Q: The target is a Nudix hydrolase domain-containing protein from Streptomyces: MAVPPERPAEDGDAMREDRRPGRAGAAPPTRTSHLVGGHLYAERDGTVLLGLRGPAVAFGAEEWHVPAGHVEQESARACVVREAGEETGLVVAEEDLTLVHTVHLLQAPGAVPRVQLFFRAVRWRGEPRLLEPDRCTAWRWWPLHALPEATVPYTRAAIDGIARGRAYTELGWVHRPSGRGGRR

The starting minibinder is: QSLAEELIELFEKQRERKERGKADNDDFIYELEYILIKHGRPDLFPFVLEAYDEYDDDDIIRELRQQ

A: All structures and binding outcomes here are computer predictions rather than measurements.

Q: The first variant makes two changes to the binder, Asp27→Asn and Pro46→Asp. Asp27 forms a salt bridge with the target's Arg135, while Pro46 only grazes its Ser33. What happens?

A: The pair is predicted to improve binding, and both changes are carried forward. In a shifted pose, Asn27 hydrogen-bonds to the backbone of target Ala58, and Asp46 to Ser33. Binder Lys22 also gains a salt bridge with target Glu132. Either new hydrogen bond could help, since neither proline nor a charged aspartate can supply the same one.

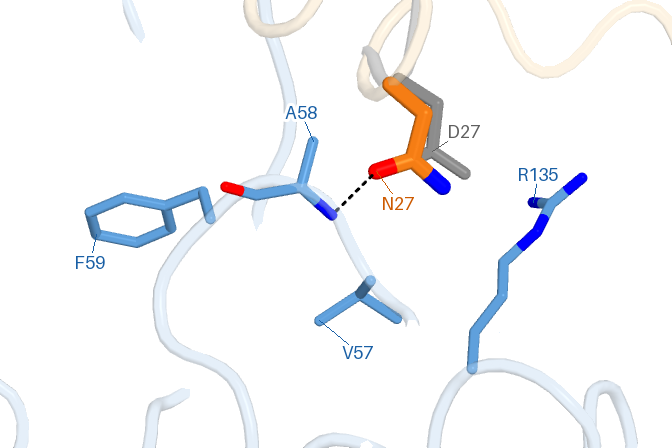
Asp27→Asn near target Ala58 and Arg135, with the old side chain gray, the new one orange and target residues blue. In every panel, a dashed line is a polar contact in that particular model; some don't hold up in repeat predictions, and the text doesn't count them.

Q: Phe45, in the binder's third helix, rests against target Leu35 and Val112. What about Phe45→Tyr?

A: It is predicted to bind much more weakly. Tyrosine keeps both contacts, but the pose moves and binder Lys22 stops packing against Glu132. The added hydroxyl may be poorly suited to this hydrophobic patch.

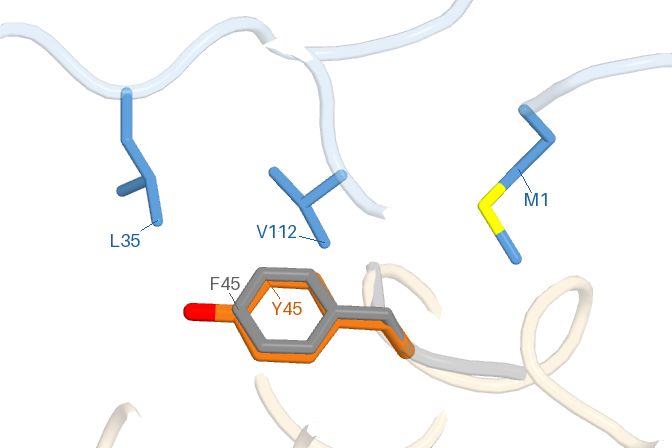
Phe45→Tyr beside target Leu35 and Val112.

Q: Next come Lys22→His, Asn27→Asp and Tyr30→Phe. On the target, Lys22 touches Glu132 and Arg135, Asn27 bonds to Ala58, and Tyr30 lies against Phe59, His70 and Arg114.

A: Together they are predicted to impair binding. Phe30 keeps the packing, but His22 has no lasting contact and Asp27 loses the backbone hydrogen bond. The lost polar contacts are plausible causes, though their effects cannot be separated from that of removing the hydroxyl.

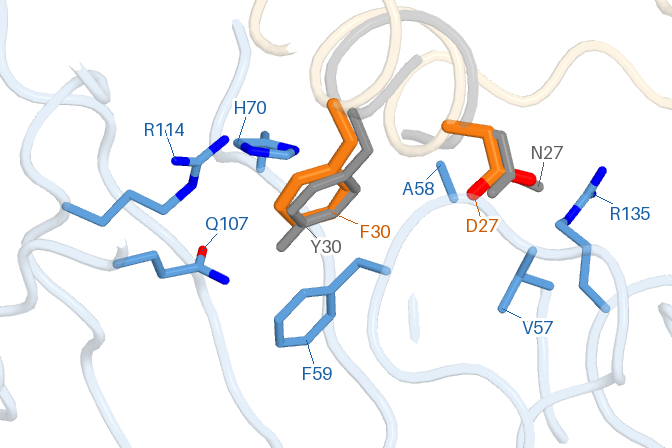
Tyr30→Phe and Asn27→Asp near target Ala58, Phe59, His70 and Arg114.

Q: And Asn27→Ile alone, replacing the amide that bonds to target Ala58?

A: The variant is predicted to bind far worse, with no reliable placement on the target. Isoleucine's side chain cannot form hydrogen bonds. Along with the aspartate results, this suggests that the position favors a donor for the target backbone.

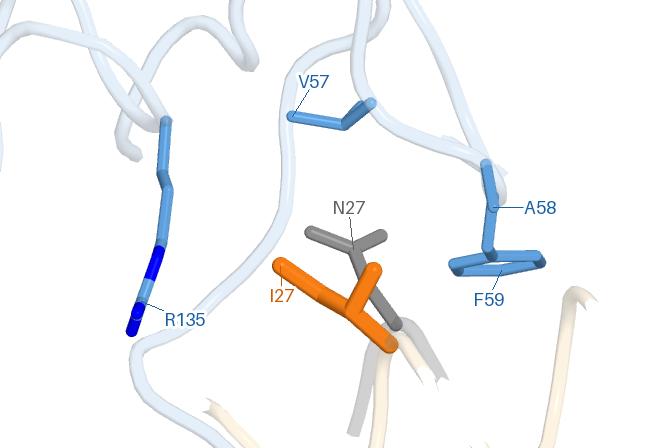
Asn27→Ile near target Val57, Ala58 and Phe59.

Q: Ile37, in the binder's second helix, sits against target Gly110 and Ala111. How does Ile37→Leu fare?

A: It is predicted to weaken binding sharply, and no dependable pose emerges. The two side chains are equally large and similarly hydrophobic, so shape may matter: isoleucine branches nearer the backbone, which could fit this loop better.

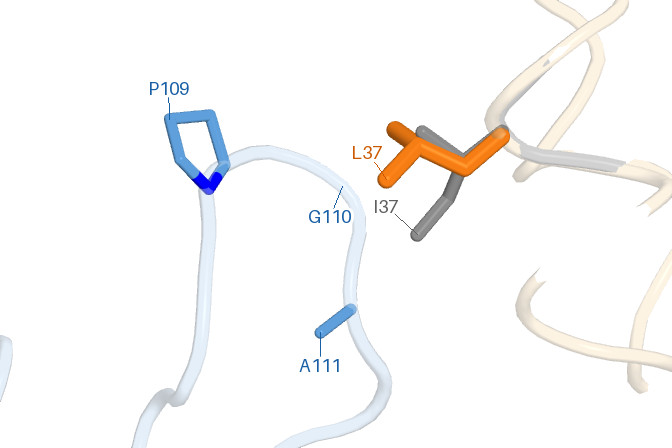
Ile37→Leu beside target Pro109, Gly110 and Ala111.

Q: Binder Asp26 touches target Gly69 and hydrogen-bonds to His70, including its backbone, but lies near the acidic Glu83 and Glu87. What does Asp26→Lys do?

A: It is predicted to impair binding severely, leaving the pose uncertain. Although a positive charge looks attractive here, lysine cannot accept hydrogen bonds as aspartate does. The bonds to His70 probably outweigh the nearby repulsion.

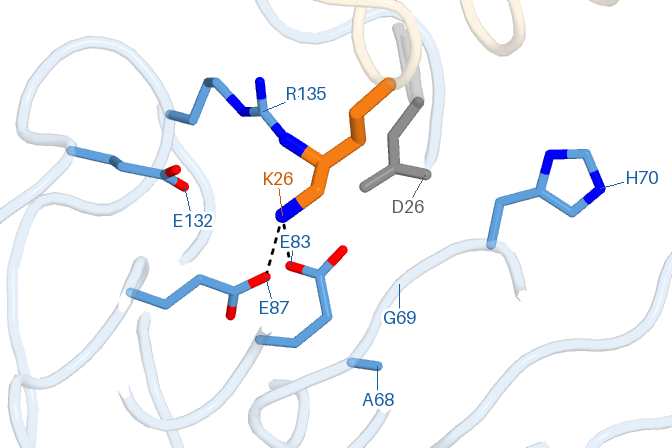
Asp26→Lys near target His70, Glu83 and Glu87.

Q: Take Asp26→Leu, Glu31→Ala and Asp46→Thr together. Asp26 bonds to target His70, Glu31 brushes Ala58, and Asp46 bonds to Ser33.

A: This combination is predicted to bind much worse and finds no convincing pose. Leucine cannot make the side-chain bonds to His70, a likely cost, but the other two changes may contribute.

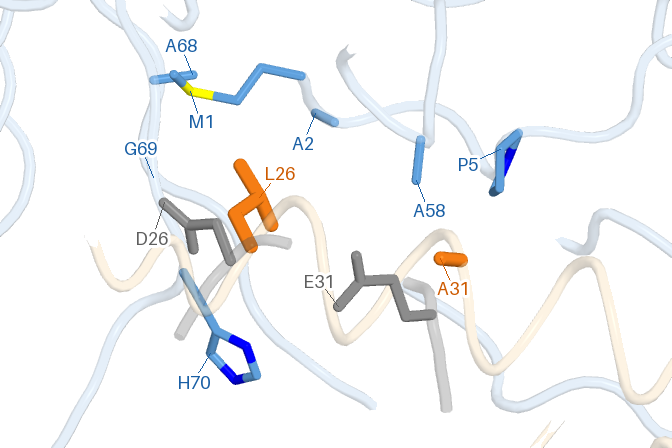
Asp26→Leu and Glu31→Ala near target Ala58, Gly69 and His70.

Q: Asn25, early in the binder's second helix, hydrogen-bonds to target Glu72. What follows from Asn25→Arg?

A: The variant is predicted to bind more tightly and becomes the best design so far. Arg25 packs against Glu72, and their opposite charges may help, although no salt bridge appears. As the pose adjusts, binder Lys22 trades Glu132 for a backbone hydrogen bond to Arg135, and Tyr30 trades Arg114 for Ala58, so the benefit could be partly indirect.

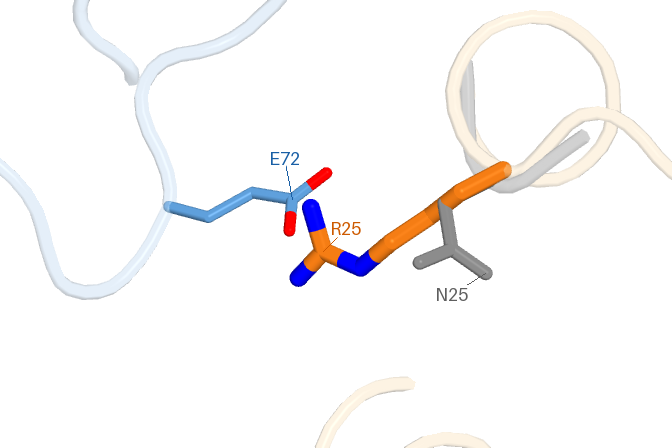
Asn25→Arg beside target Glu72.

Q: Now Ile8→Leu, Tyr34→Asn and Pro42→Thr. Of the old residues, only Pro42 has a steady target contact, against Gly110.

A: The trio is predicted to strengthen binding, and all three are kept. Asn34 hydrogen-bonds to the backbone of target Ala58, and Thr42 to that of Gly110, while Leu8 stays off the interface. Binder Tyr30 regains Arg114, and Glu31 settles against Ala58. Small polar side chains seem to suit these exposed loop backbones, though no single change can be credited.

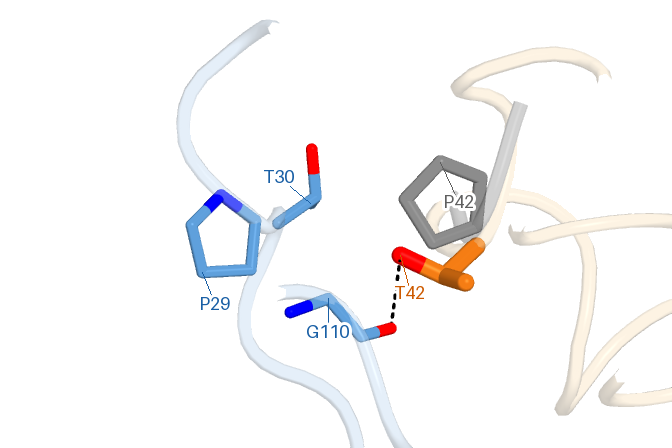
Pro42→Thr near target Pro29, Thr30 and Gly110.

Q: What about Glu54→Arg with Gln67→Arg, in the binder's third helix and at its tip? Neither old residue holds a target contact.

A: Predicted binding is about the same, so neither is adopted. Arg54 only skims target Glu6 and Arg7, and Arg67 finds no steady partner, probably leaving the added charge little to do.

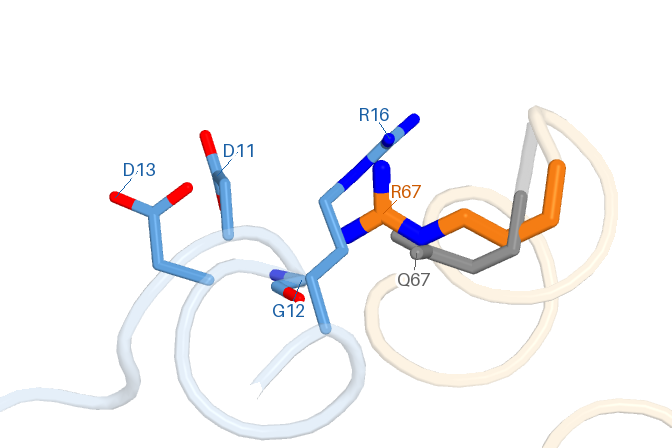
Gln67→Arg with target Asp11, Asp13 and Arg16.

Q: And Glu54→Arg by itself, at that same noncontacting position?

A: Again, predicted binding is essentially unchanged, and Glu54 stays. The arginine makes no lasting contact, suggesting that charge matters little here.

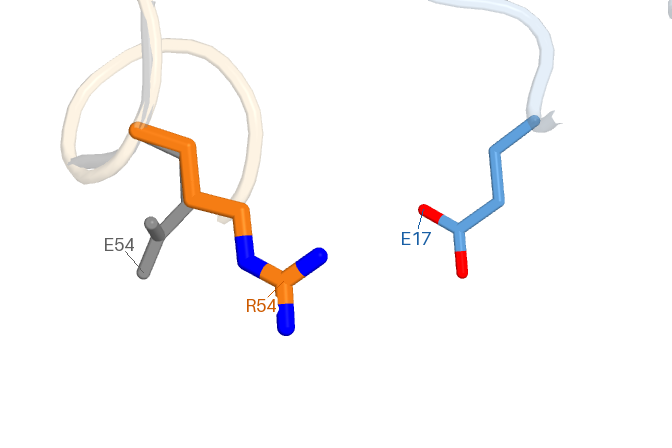
Glu54→Arg with target Glu17.

Q: Consider Asp26→Asn, Glu33→Gln and Asp46→Ser. Asp26 bonds to target His70 and Asp46 to Ser33. Glu33 packs against Ala111 and Val112, bonds to the Val112 backbone and forms a salt bridge with Arg114.

A: The variant is predicted to bind far more weakly, without a trustworthy pose. All three replacements remain polar, but each removes a carboxylate. Neutral groups may make weaker hydrogen bonds, and glutamine cannot form the salt bridge. Which loss matters most is unresolved.

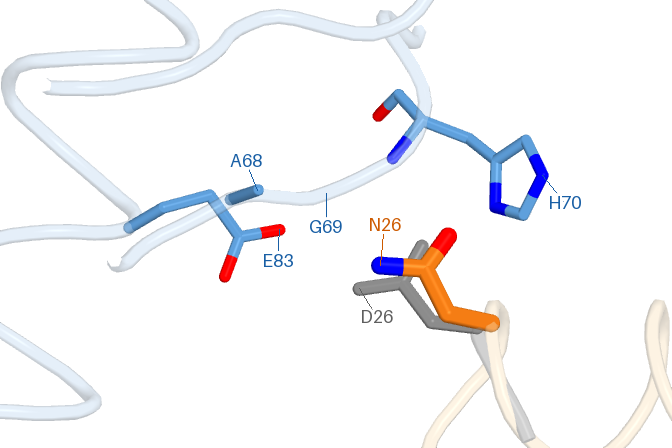
Asp26→Asn near target Gly69, His70 and Glu83.

Q: How about Arg25→Tyr, Ile29→Val and Glu33→Asp? Arg25 touches target Glu72, Ile29 touches His70, and Glu33 engages Ala111, Val112 and Arg114.

A: These are predicted to weaken binding greatly. Tyr25 packs against His70 and Glu72, and Val29 still meets His70. Asp33 keeps the salt bridge but loses Ala111 and Val112, while binder Ile37 slips off Gly110. Aspartate's shorter reach may be responsible, though the other changes could share the blame.

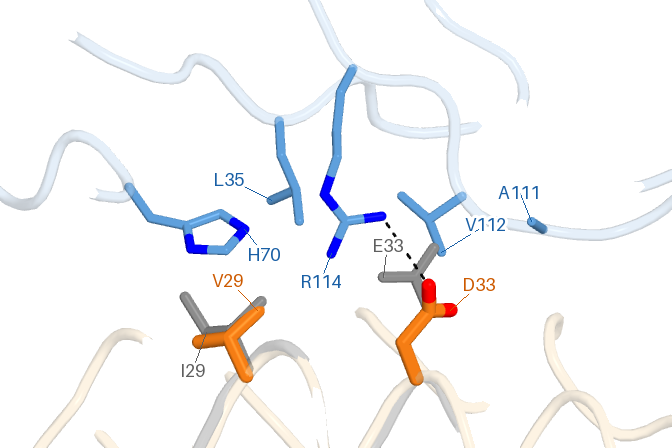
Glu33→Asp and Ile29→Val near target His70, Val112 and Arg114.

Q: Glu33→Ala comes with Asp46→Glu, altering the binder's links to target Val112 and Arg114 and to Ser33. What is the result?

A: The pair is predicted to impair binding heavily, and the pose becomes unreliable. Alanine can supply neither the salt bridge nor the side-chain hydrogen bond, and the longer Glu46 may be misaligned with Ser33.

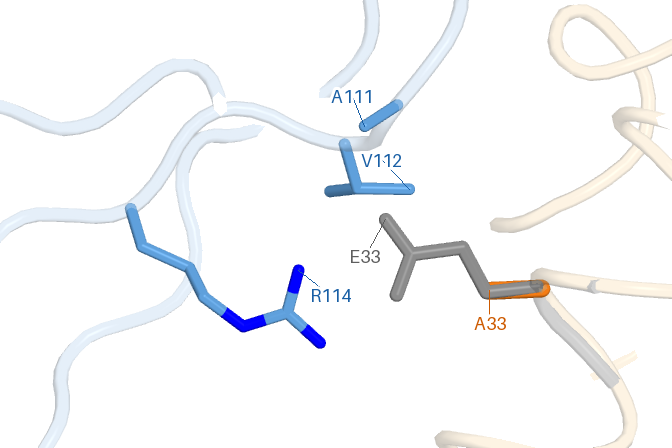
Glu33→Ala near target Ala111, Val112 and Arg114.

Q: What of Glu31→Gln with Glu33→Asp? Glu31 lies against target Ala58, and Glu33 joins Ala111, Val112 and Arg114.

A: This variant is predicted to bind much worse. Gln31 loses its contact, while Asp33 keeps all of glutamate's partners, but in a different pose. The contacts alone explain little of so large a drop. Perhaps the shorter acid reaches them only by repositioning the binder.

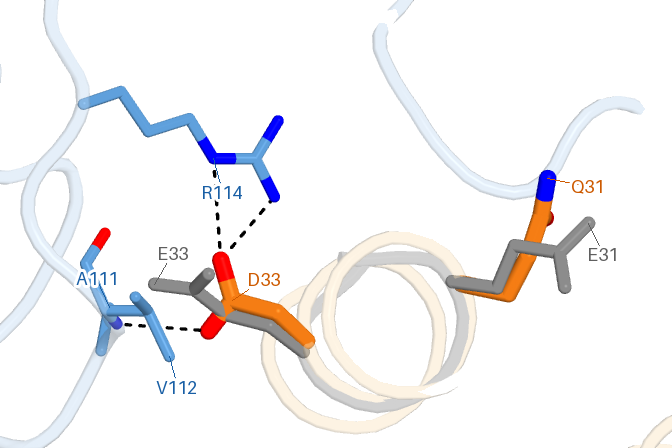
Glu33→Asp and Glu31→Gln near target Ala111, Val112 and Arg114.

Q: Which design is best overall?

A: The one carrying Ile8→Leu, Asn25→Arg, Asp27→Asn, Tyr34→Asn, Pro42→Thr and Pro46→Asp. It has a confidently modelled interface and is predicted to bind far better than the start: QSLAEELLELFEKQRERKERGKADRDNFIYELENILIKHGRTDLFDFVLEAYDEYDDDDIIRELRQQ

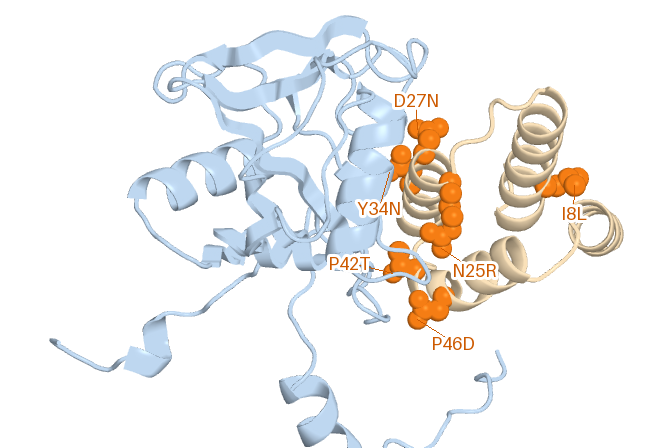
The final complex, with the target pale blue, the binder pale orange and the changed side chains as orange spheres.

Q: What does this target want from a binder?

A: The predictions favor polar side chains that reach its backbone, mostly from the binder's second helix: Asp26 to target His70, Asn27 and Asn34 to Ala58, and Glu33 to Val112, with a salt bridge to Arg114. From the third helix, Thr42 bonds to Gly110 and Asp46 to Ser33. Support for positions 33, 34, 42 and 46 comes only from combined changes.

They also favor arginine at 25 beside target Glu72, and close packing from Ile37 on Gly110 and Ala111 and from Phe45 on Leu35 and Val112. Binder Ile29 and Tyr30 cover His70, while Lys22 and Asp24 pair with target Asp134 and Arg135.

They disfavor replacing Asp26 despite its acidic neighbors, shortening or neutralizing Glu33, isoleucine at 27, and even the conservative Ile37→Leu and Phe45→Tyr. Added positive charge at 54 and 67 brings no clear predicted gain.